User: Here are the two sequences.

Target, a bacterial 7,8-dihydroneopterin aldolase: MTDKIIIQGLKTQCVIGDYEWERKRPQAVILNLELECDCKPAGLKDALEAGMVDYSQVTEKVLGFIETSSFHLIEALAEQVAHLCLNNFDIQGIRLRLSKPAALRATETVSVEIYRRKQ

Starting nanobody: QVQLVESGGGLVQPGGSLRLSCAASGFTVRSNLMYWVRQAPGKGPEWLSHMSRYLGPTKYTDSVKGRFTISRDNAKNTLYLQMNSLKPDDTAVYYCVAPDSEDPQLYYWGQGTQVTVSS

This is the structural model for those sequences.
Amino acid sequence: MTDKIIIQGLKTQCVIGDYEWERKRPQAVILNLELECDCKPAGLKDALEAGMVDYSQVTEKVLGFIETSSFHLIEALAEQVAHLCLNNFDIQGIRLRLSKPAALRATETVSVEIYRRKQ
Amino acid sequence: QVQLVESGGGLVQPGGSLRLSCAASGFTVRSNLMYWVRQAPGKGPEWLSHMSRYLGPTKYTDSVKGRFTISRDNAKNTLYLQMNSLKPDDTAVYYCVAPDSEDPQLYYWGQGTQVTVSS
């Protein structure tokens, strides 16, 4: 599948990280998503029908999930976001990059990038 | 201009209840992530509870879970904290907090409302 919907710079907060101080306060996270799906039907109709991928619904579900999560690892949060999208939307695959502030002052951010396909 | 105004604090005996309100202007409570934070004398801020802007349950720290309930009234653009079974350790200034929509590392804070739990 070469078509995709791209959602860049999705910003929110959640508890994320393994240090004790990270467990007690929210941290900003930034998410970039690429959703592999067939864009032609919606494009030809100039309309979204039931079952078509609606990026507003993707955004709402992903934000709600992240905002109530408290994973220790960004890899775990990323995996669960990918799983959420594959199970709730008609997409063939998802690429995502998830960033948080680094716990150590030597760097500004730490990110994970993953790709998952529907099986 | 974003403004958050807390009210409902006061003096209460142990075991008592209070309901705090946070009236918001300059943004919509329904569409923003919102927190209650308290700061007791000599302690750092404690992020007690938040309400997700879309889906998912609220989250509470262990010290208040089962005793405090966060809620909102979208028609009044107001966030609430129902505090039951109050203890002397709950004595603090309580703040309503919301992240900035453009820079999620920045937060708007209300002026706070004092809650004192004493015999």

Where does the nanobody sit?

Reply: It covers a target strand carrying K11 to Q13, a loop with R25 and P26, and a helix running through E60, L63, E67 and T68. Numbering is sequential along each chain, with no antibody scheme. All structures and binding changes here are computed, and each outcome reflects how a prediction model rates the interface. Every swap is made in the nanobody and compared with the template, the best design so far.

User: P99 in CDR3 rests against target Q13. What does P99R do?

Reply: It scores far below the template. The model cannot place this design with confidence, so its contacts are unknown. A long, charged arginine may not fit where the compact proline sits.

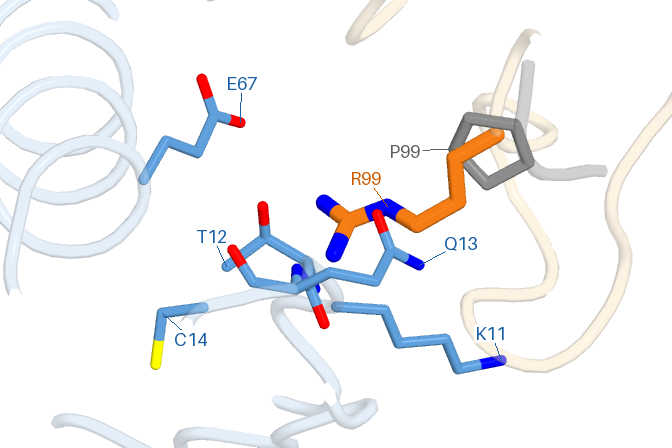
P99R, laid onto the earlier design's pose near target Q13 and E67, with the old side chain gray, the new one orange and target residues blue. In every panel, a dashed line is a polar contact in that particular model; the text follows the consensus of the predictions, so the two can differ.

User: Y54 in CDR2 lies against E60 and L63 on the target helix. How about Y54H?

Reply: The predicted effect is negative, and no reliable pose emerges. Histidine's smaller, more polar ring is probably a poorer partner for the leucine.

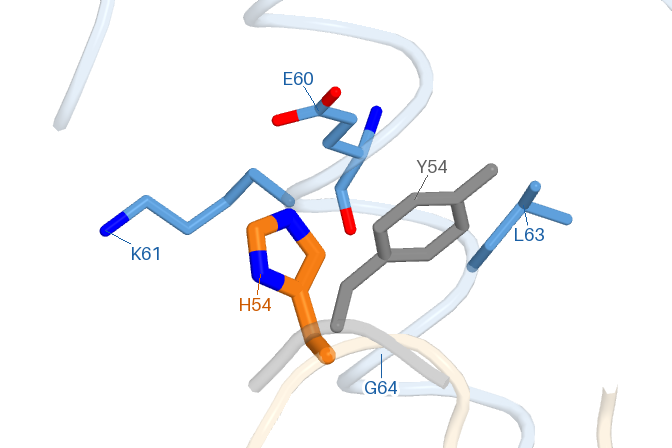
Y54H near target E60, K61, L63 and G64.

User: And L33K, in CDR1? The leucine touches target Q13 and E67.

Reply: This design falls far below the template, with its placement left uncertain. Although lysine could in principle pair with E67, the spot may need a nonpolar side chain, since burying a charge is costly.

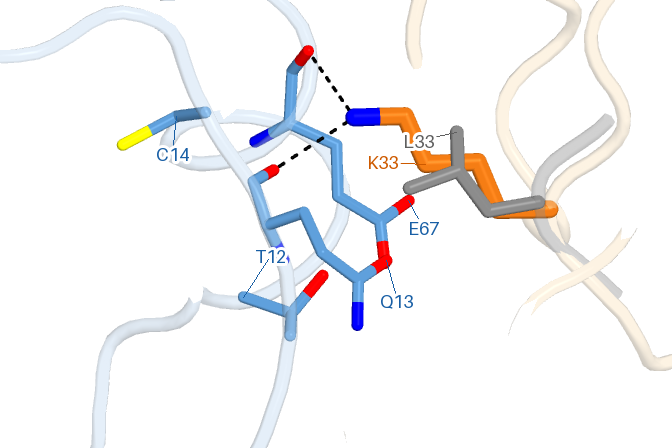
L33K near target Q13 and E67.

User: What if Y54, beside target E60 and L63, takes the swap Y54F?

Reply: It scores level with the template, which stays. Phenylalanine keeps both contacts, suggesting that the six-membered ring matters and the hydroxyl adds little.

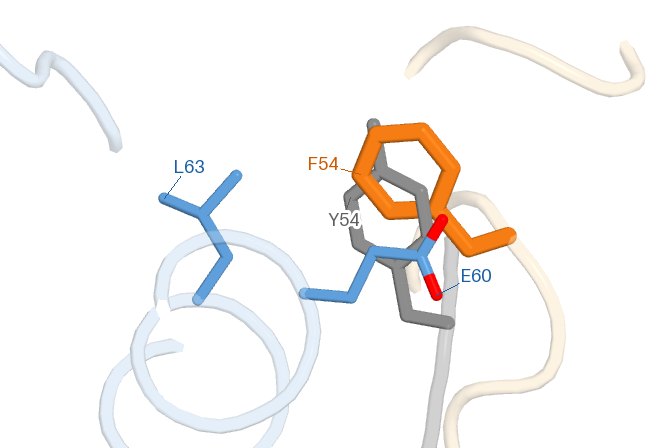
Y54F with target E60 and L63.

User: H50 in CDR2 hydrogen-bonds to the backbone of target E67. What happens with H50R?

Reply: The predicted effect is large and positive, and this becomes the template. R50 hydrogen-bonds to the target backbone at E67 and S69, bonds to S70, and lies against V15 and T68. Elsewhere, nanobody Y35 and Y107 gain hydrogen bonds to target Q13, while nanobody R53 loses its bond to the backbone of target K11. Arginine's reach suits the exposed oxygens at a helix end, but the gain could also come from the wider resettling of the interface.

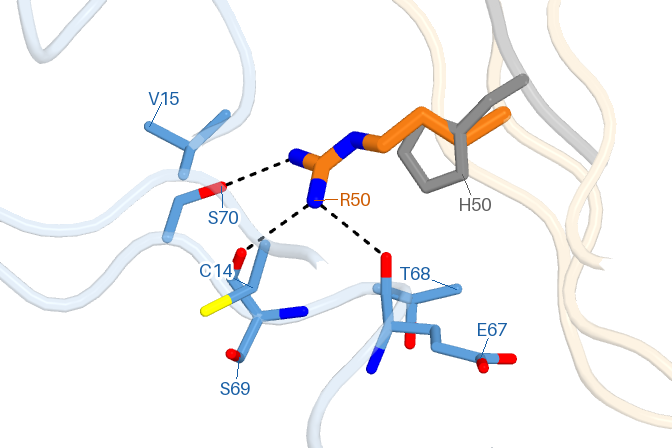
H50R with target V15, E67, T68, S69 and S70.

User: In this template, Y54 leans on target E60. How does Y54W fare?

Reply: It scores below the template, even though tryptophan touches target T59, E60 and L63. The contacts alone don't explain the drop. Perhaps the bulkier ring fits less comfortably than tyrosine or phenylalanine.

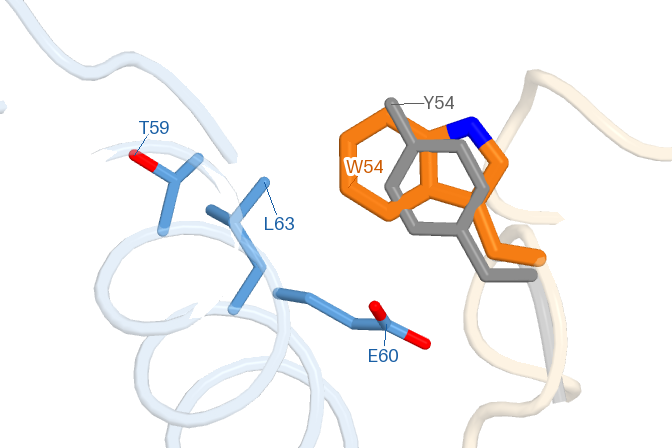
Y54W with target T59, E60 and L63.

User: P57 in CDR2 sits against G64 and T68 of the target helix. What about P57L?

Reply: That scores above the template and is carried forward with H50R. Leucine touches only G64. Nanobody R53 regains its bond to the target K11 backbone and nanobody L55 meets target E60, while nanobody S52 loses a hydrogen bond to target E67 and nanobody Y35 loses some packing at target Q13. Removing proline's backbone constraint may let CDR2 settle better.

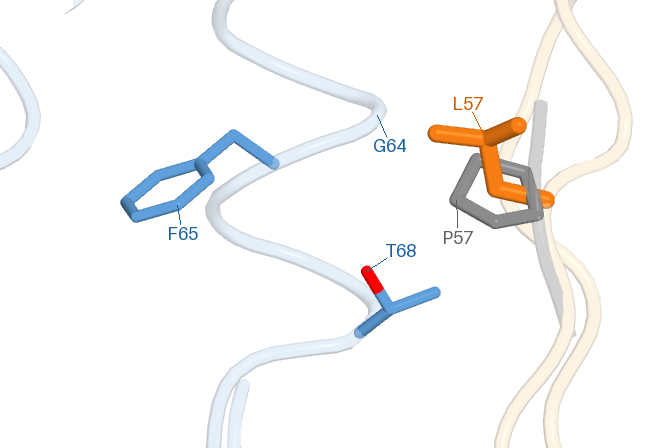
P57L near target G64, F65 and T68.

User: Y107 in CDR3 both touches and hydrogen-bonds to target Q13. What does Y107N give?

Reply: The predicted effect is positive, so the template is now H50R/P57L/Y107N. Asparagine keeps the hydrogen bond without the ring's packing. Nanobody Y35 nestles against Q13 again, and nanobody R53 gains a bond to target T12. A small amide may satisfy the glutamine while leaving its neighbours more room.

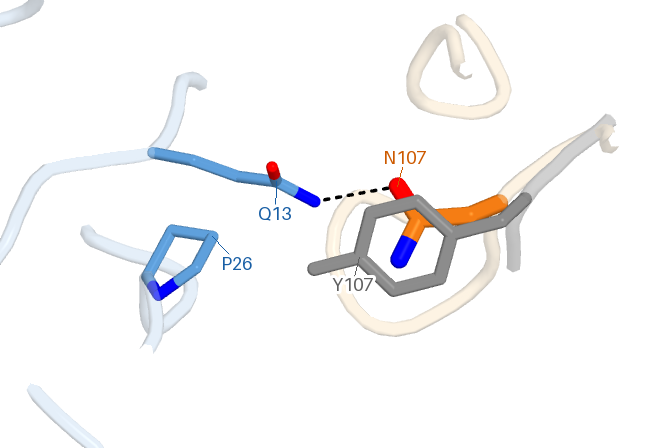
Y107N near target Q13 and P26.

User: R50 contacts target V15 and the stretch from E67 to S70. What does reverting it with R50H do now?

Reply: The predicted effect is neutral, and R50 stays. Histidine keeps only the bond to the E67 backbone, while nanobody L57 picks up target T68. The contacts don't explain why arginine helps so much earlier and matters so little here. Possibly the swaps at 57 and 107 now steady the same pose.

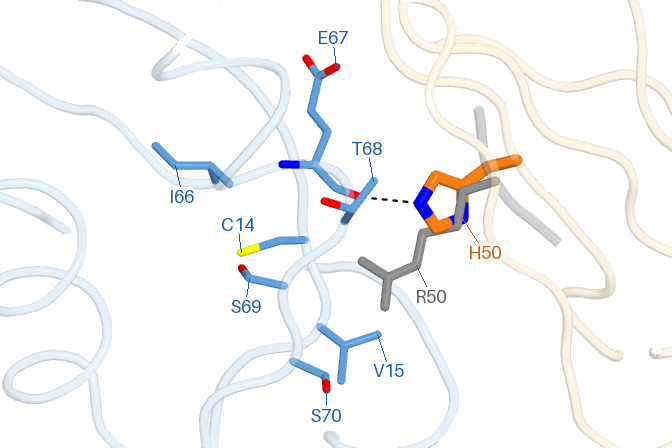
R50H near target V15 and E67 to S70.

User: R53 in CDR2 forms a salt bridge with target E67, hydrogen-bonds to T12 and the K11 backbone, and touches L63. Its own backbone also bonds to E67. And R53Y?

Reply: This one scores below the template. Tyrosine lies against target E60 and L63 and keeps the backbone bond to E67, but the salt bridge and the bonds to the strand disappear. Nanobody R50 also leaves target V15, and nanobody Y54 leaves L63. A neutral ring probably cannot tie strand and helix together as arginine does.

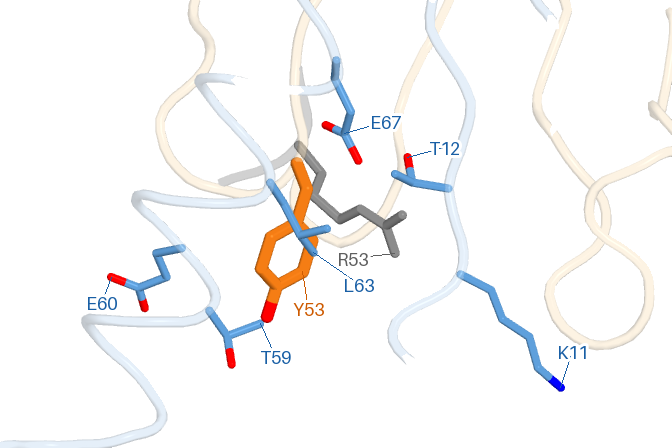
R53Y near target K11, T12, E60, L63 and E67.

User: P104 in CDR3 touches target K11 and A28, and its backbone hydrogen-bonds to Q13. How does P104Q compare?

Reply: It scores about the same, so proline remains. Glutamine rests on target K11 and T12 and preserves the bond to Q13. Because that bond comes from the backbone, the side chain may have some freedom.

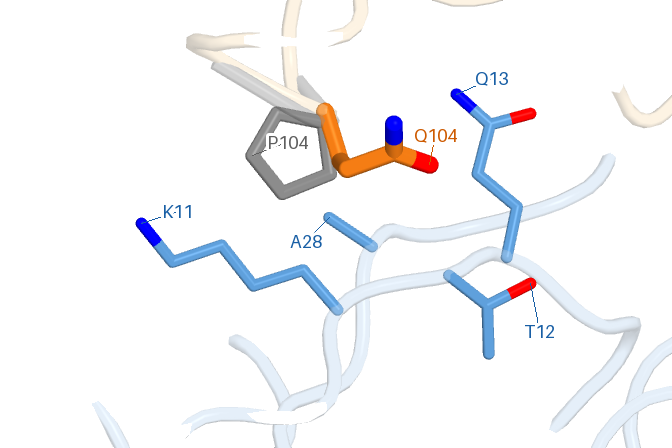
P104Q near target K11, T12, Q13 and A28.

User: What about R50K, given arginine's contacts with target V15 and E67 to S70?

Reply: The design ties with the template and is not adopted. Like histidine, lysine retains just the bond to the E67 backbone. That shared bond may be all this template needs from position 50.

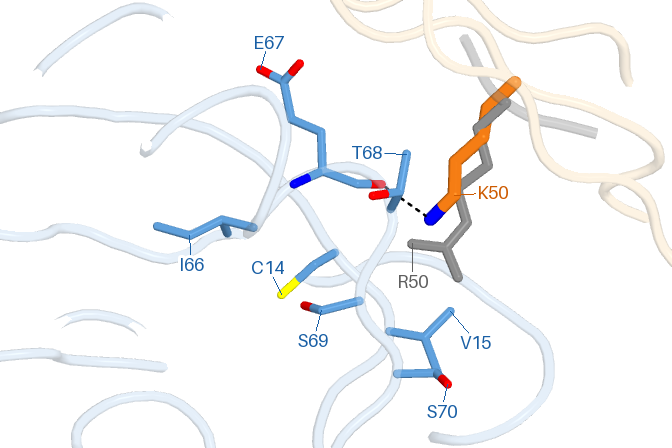
R50K near target V15 and E67 to S70.

User: L57 covers target G64. What is the effect of L57N?

Reply: There is essentially no predicted change, and leucine stays. Asparagine still touches G64 and adds a hydrogen bond to its backbone. Glycine leaves the helix surface open, which seems to accommodate either a polar or a nonpolar neighbour.

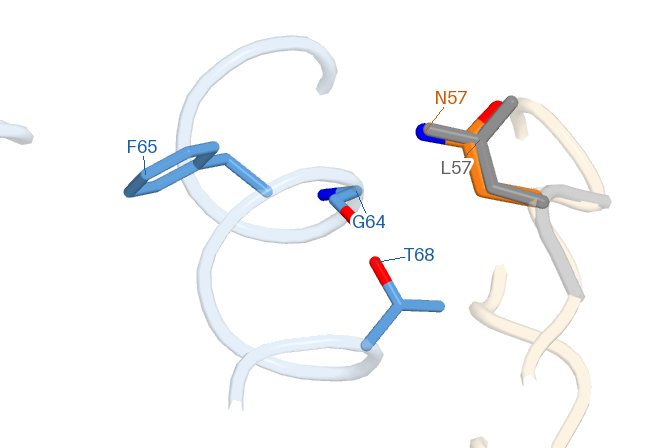
L57N near target G64, F65 and T68.

User: And L57H, at that same contact with target G64?

Reply: It also scores on a par with the template, which is unchanged. Histidine keeps the G64 contact. With such different side chains doing equally well, the earlier gain probably owes more to losing proline than to adding leucine.

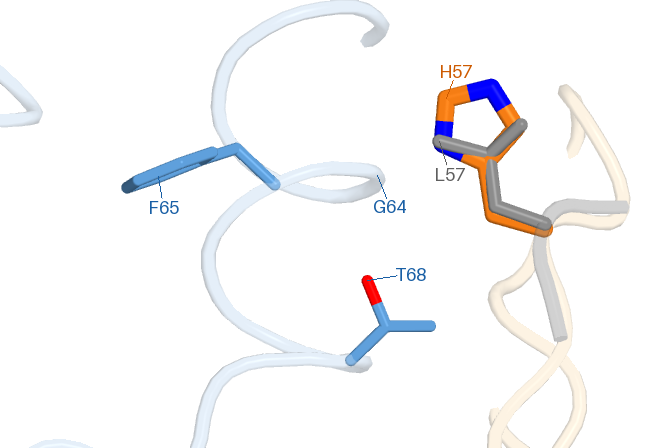
L57H near target G64, F65 and T68.

User: L55 in CDR2 only grazes target E60 and K61. What comes of L55K?

Reply: The predicted effect is negative. Lysine finds no lasting contact with the target, and nanobody Y54 slips off target L63. Repulsion from K61 may offset any attraction to E60, or leucine may help hold its aromatic neighbour in place.

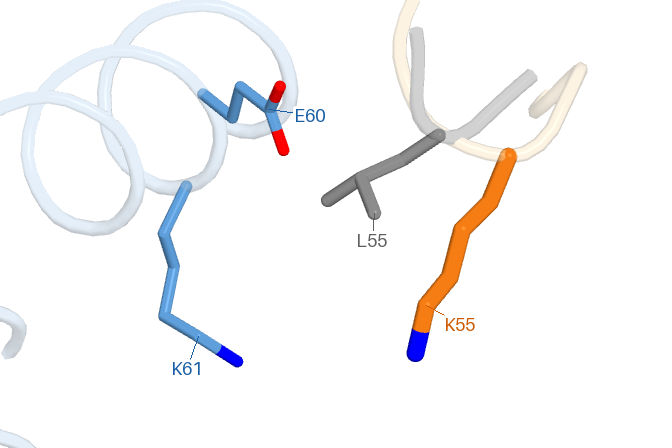
L55K near target E60 and K61.

User: Y35 in CDR1 hydrogen-bonds to target Q13 and lies against both Q13 and P26. How about Y35F?

Reply: The two score alike, and tyrosine is kept. Phenylalanine loses the hydrogen bond but holds both packing contacts, so the ring appears to supply most of what this position offers.

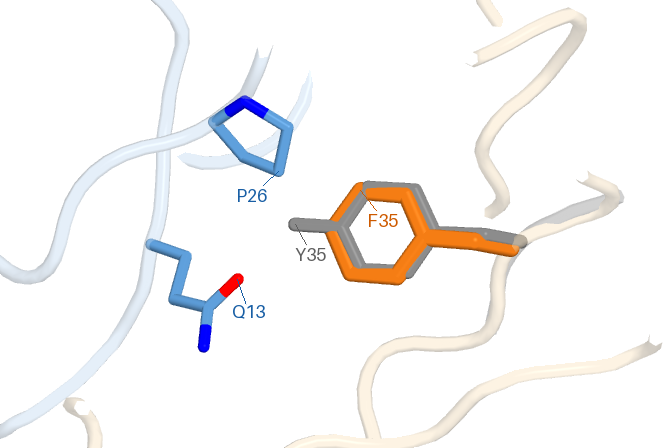
Y35F with target Q13 and P26.

User: S52 in CDR2 tucks against target G64 and E67. What does S52E do?

Reply: It scores far below the template. Glutamate touches G64, E67 and T68, bringing its negative charge close to that of E67. Nanobody R53 loses its bonds to target K11 and T12, and nanobody L57 comes away from G64. Charge repulsion and extra bulk probably combine to disturb CDR2.

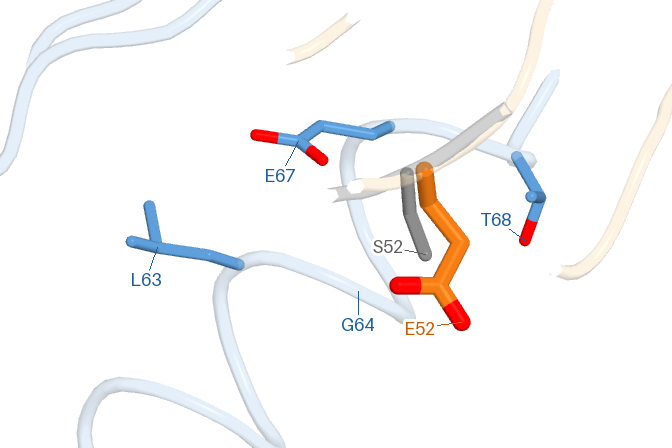
S52E near target L63, G64, E67 and T68.

User: Which design is best overall, and what does this target want from a binder?

Reply: The best is H50R/P57L/Y107N, which scores far above the start and has a confidently predicted interface.

Final nanobody: QVQLVESGGGLVQPGGSLRLSCAASGFTVRSNLMYWVRQAPGKGPEWLSRMSRYLGLTKYTDSVKGRFTISRDNAKNTLYLQMNSLKPDDTAVYYCVAPDSEDPQLNYWGQGTQVTVSS

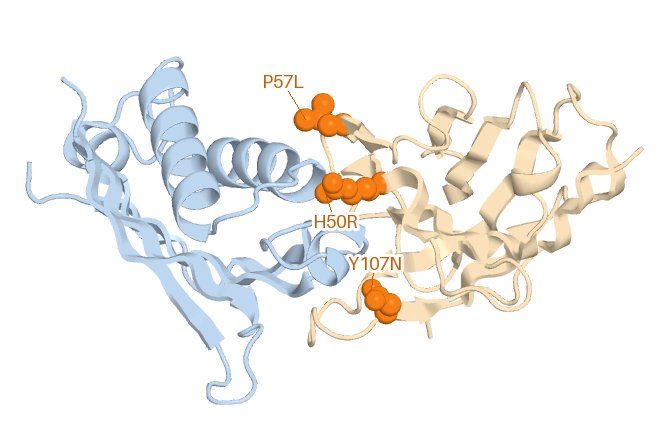
The whole final complex, with the target pale blue, the nanobody pale orange and the side chains at 50, 57 and 107 as orange spheres.

The predictions favor an interface built around target E67 and Q13. On the E67 side, they favor arginine at nanobody position 53, pairing with the glutamate and reaching the strand, with a small, uncharged residue at 52. Position 54 does best with tyrosine or phenylalanine against target E60 and L63. Position 50 offers a hydrogen bond to the E67 backbone: arginine brings a large gain in the starting design, though histidine and lysine match it once the other swaps are present. At 57, leucine, asparagine and histidine all serve.

Around Q13, they favor keeping nanobody L33 and P99, an aromatic ring at 35, asparagine over tyrosine at 107, and a backbone hydrogen bond from 104, where proline and glutamine both work. Nanobody W47 lies against target R25 and P26, but its importance is untested.

The swaps predicted to weaken binding most put a charge where a compact or nonpolar residue meets the target: lysine at 33, arginine at 99 and glutamate at 52. The predictions also disfavor lysine at 55, tyrosine at 53, and histidine or tryptophan at 54.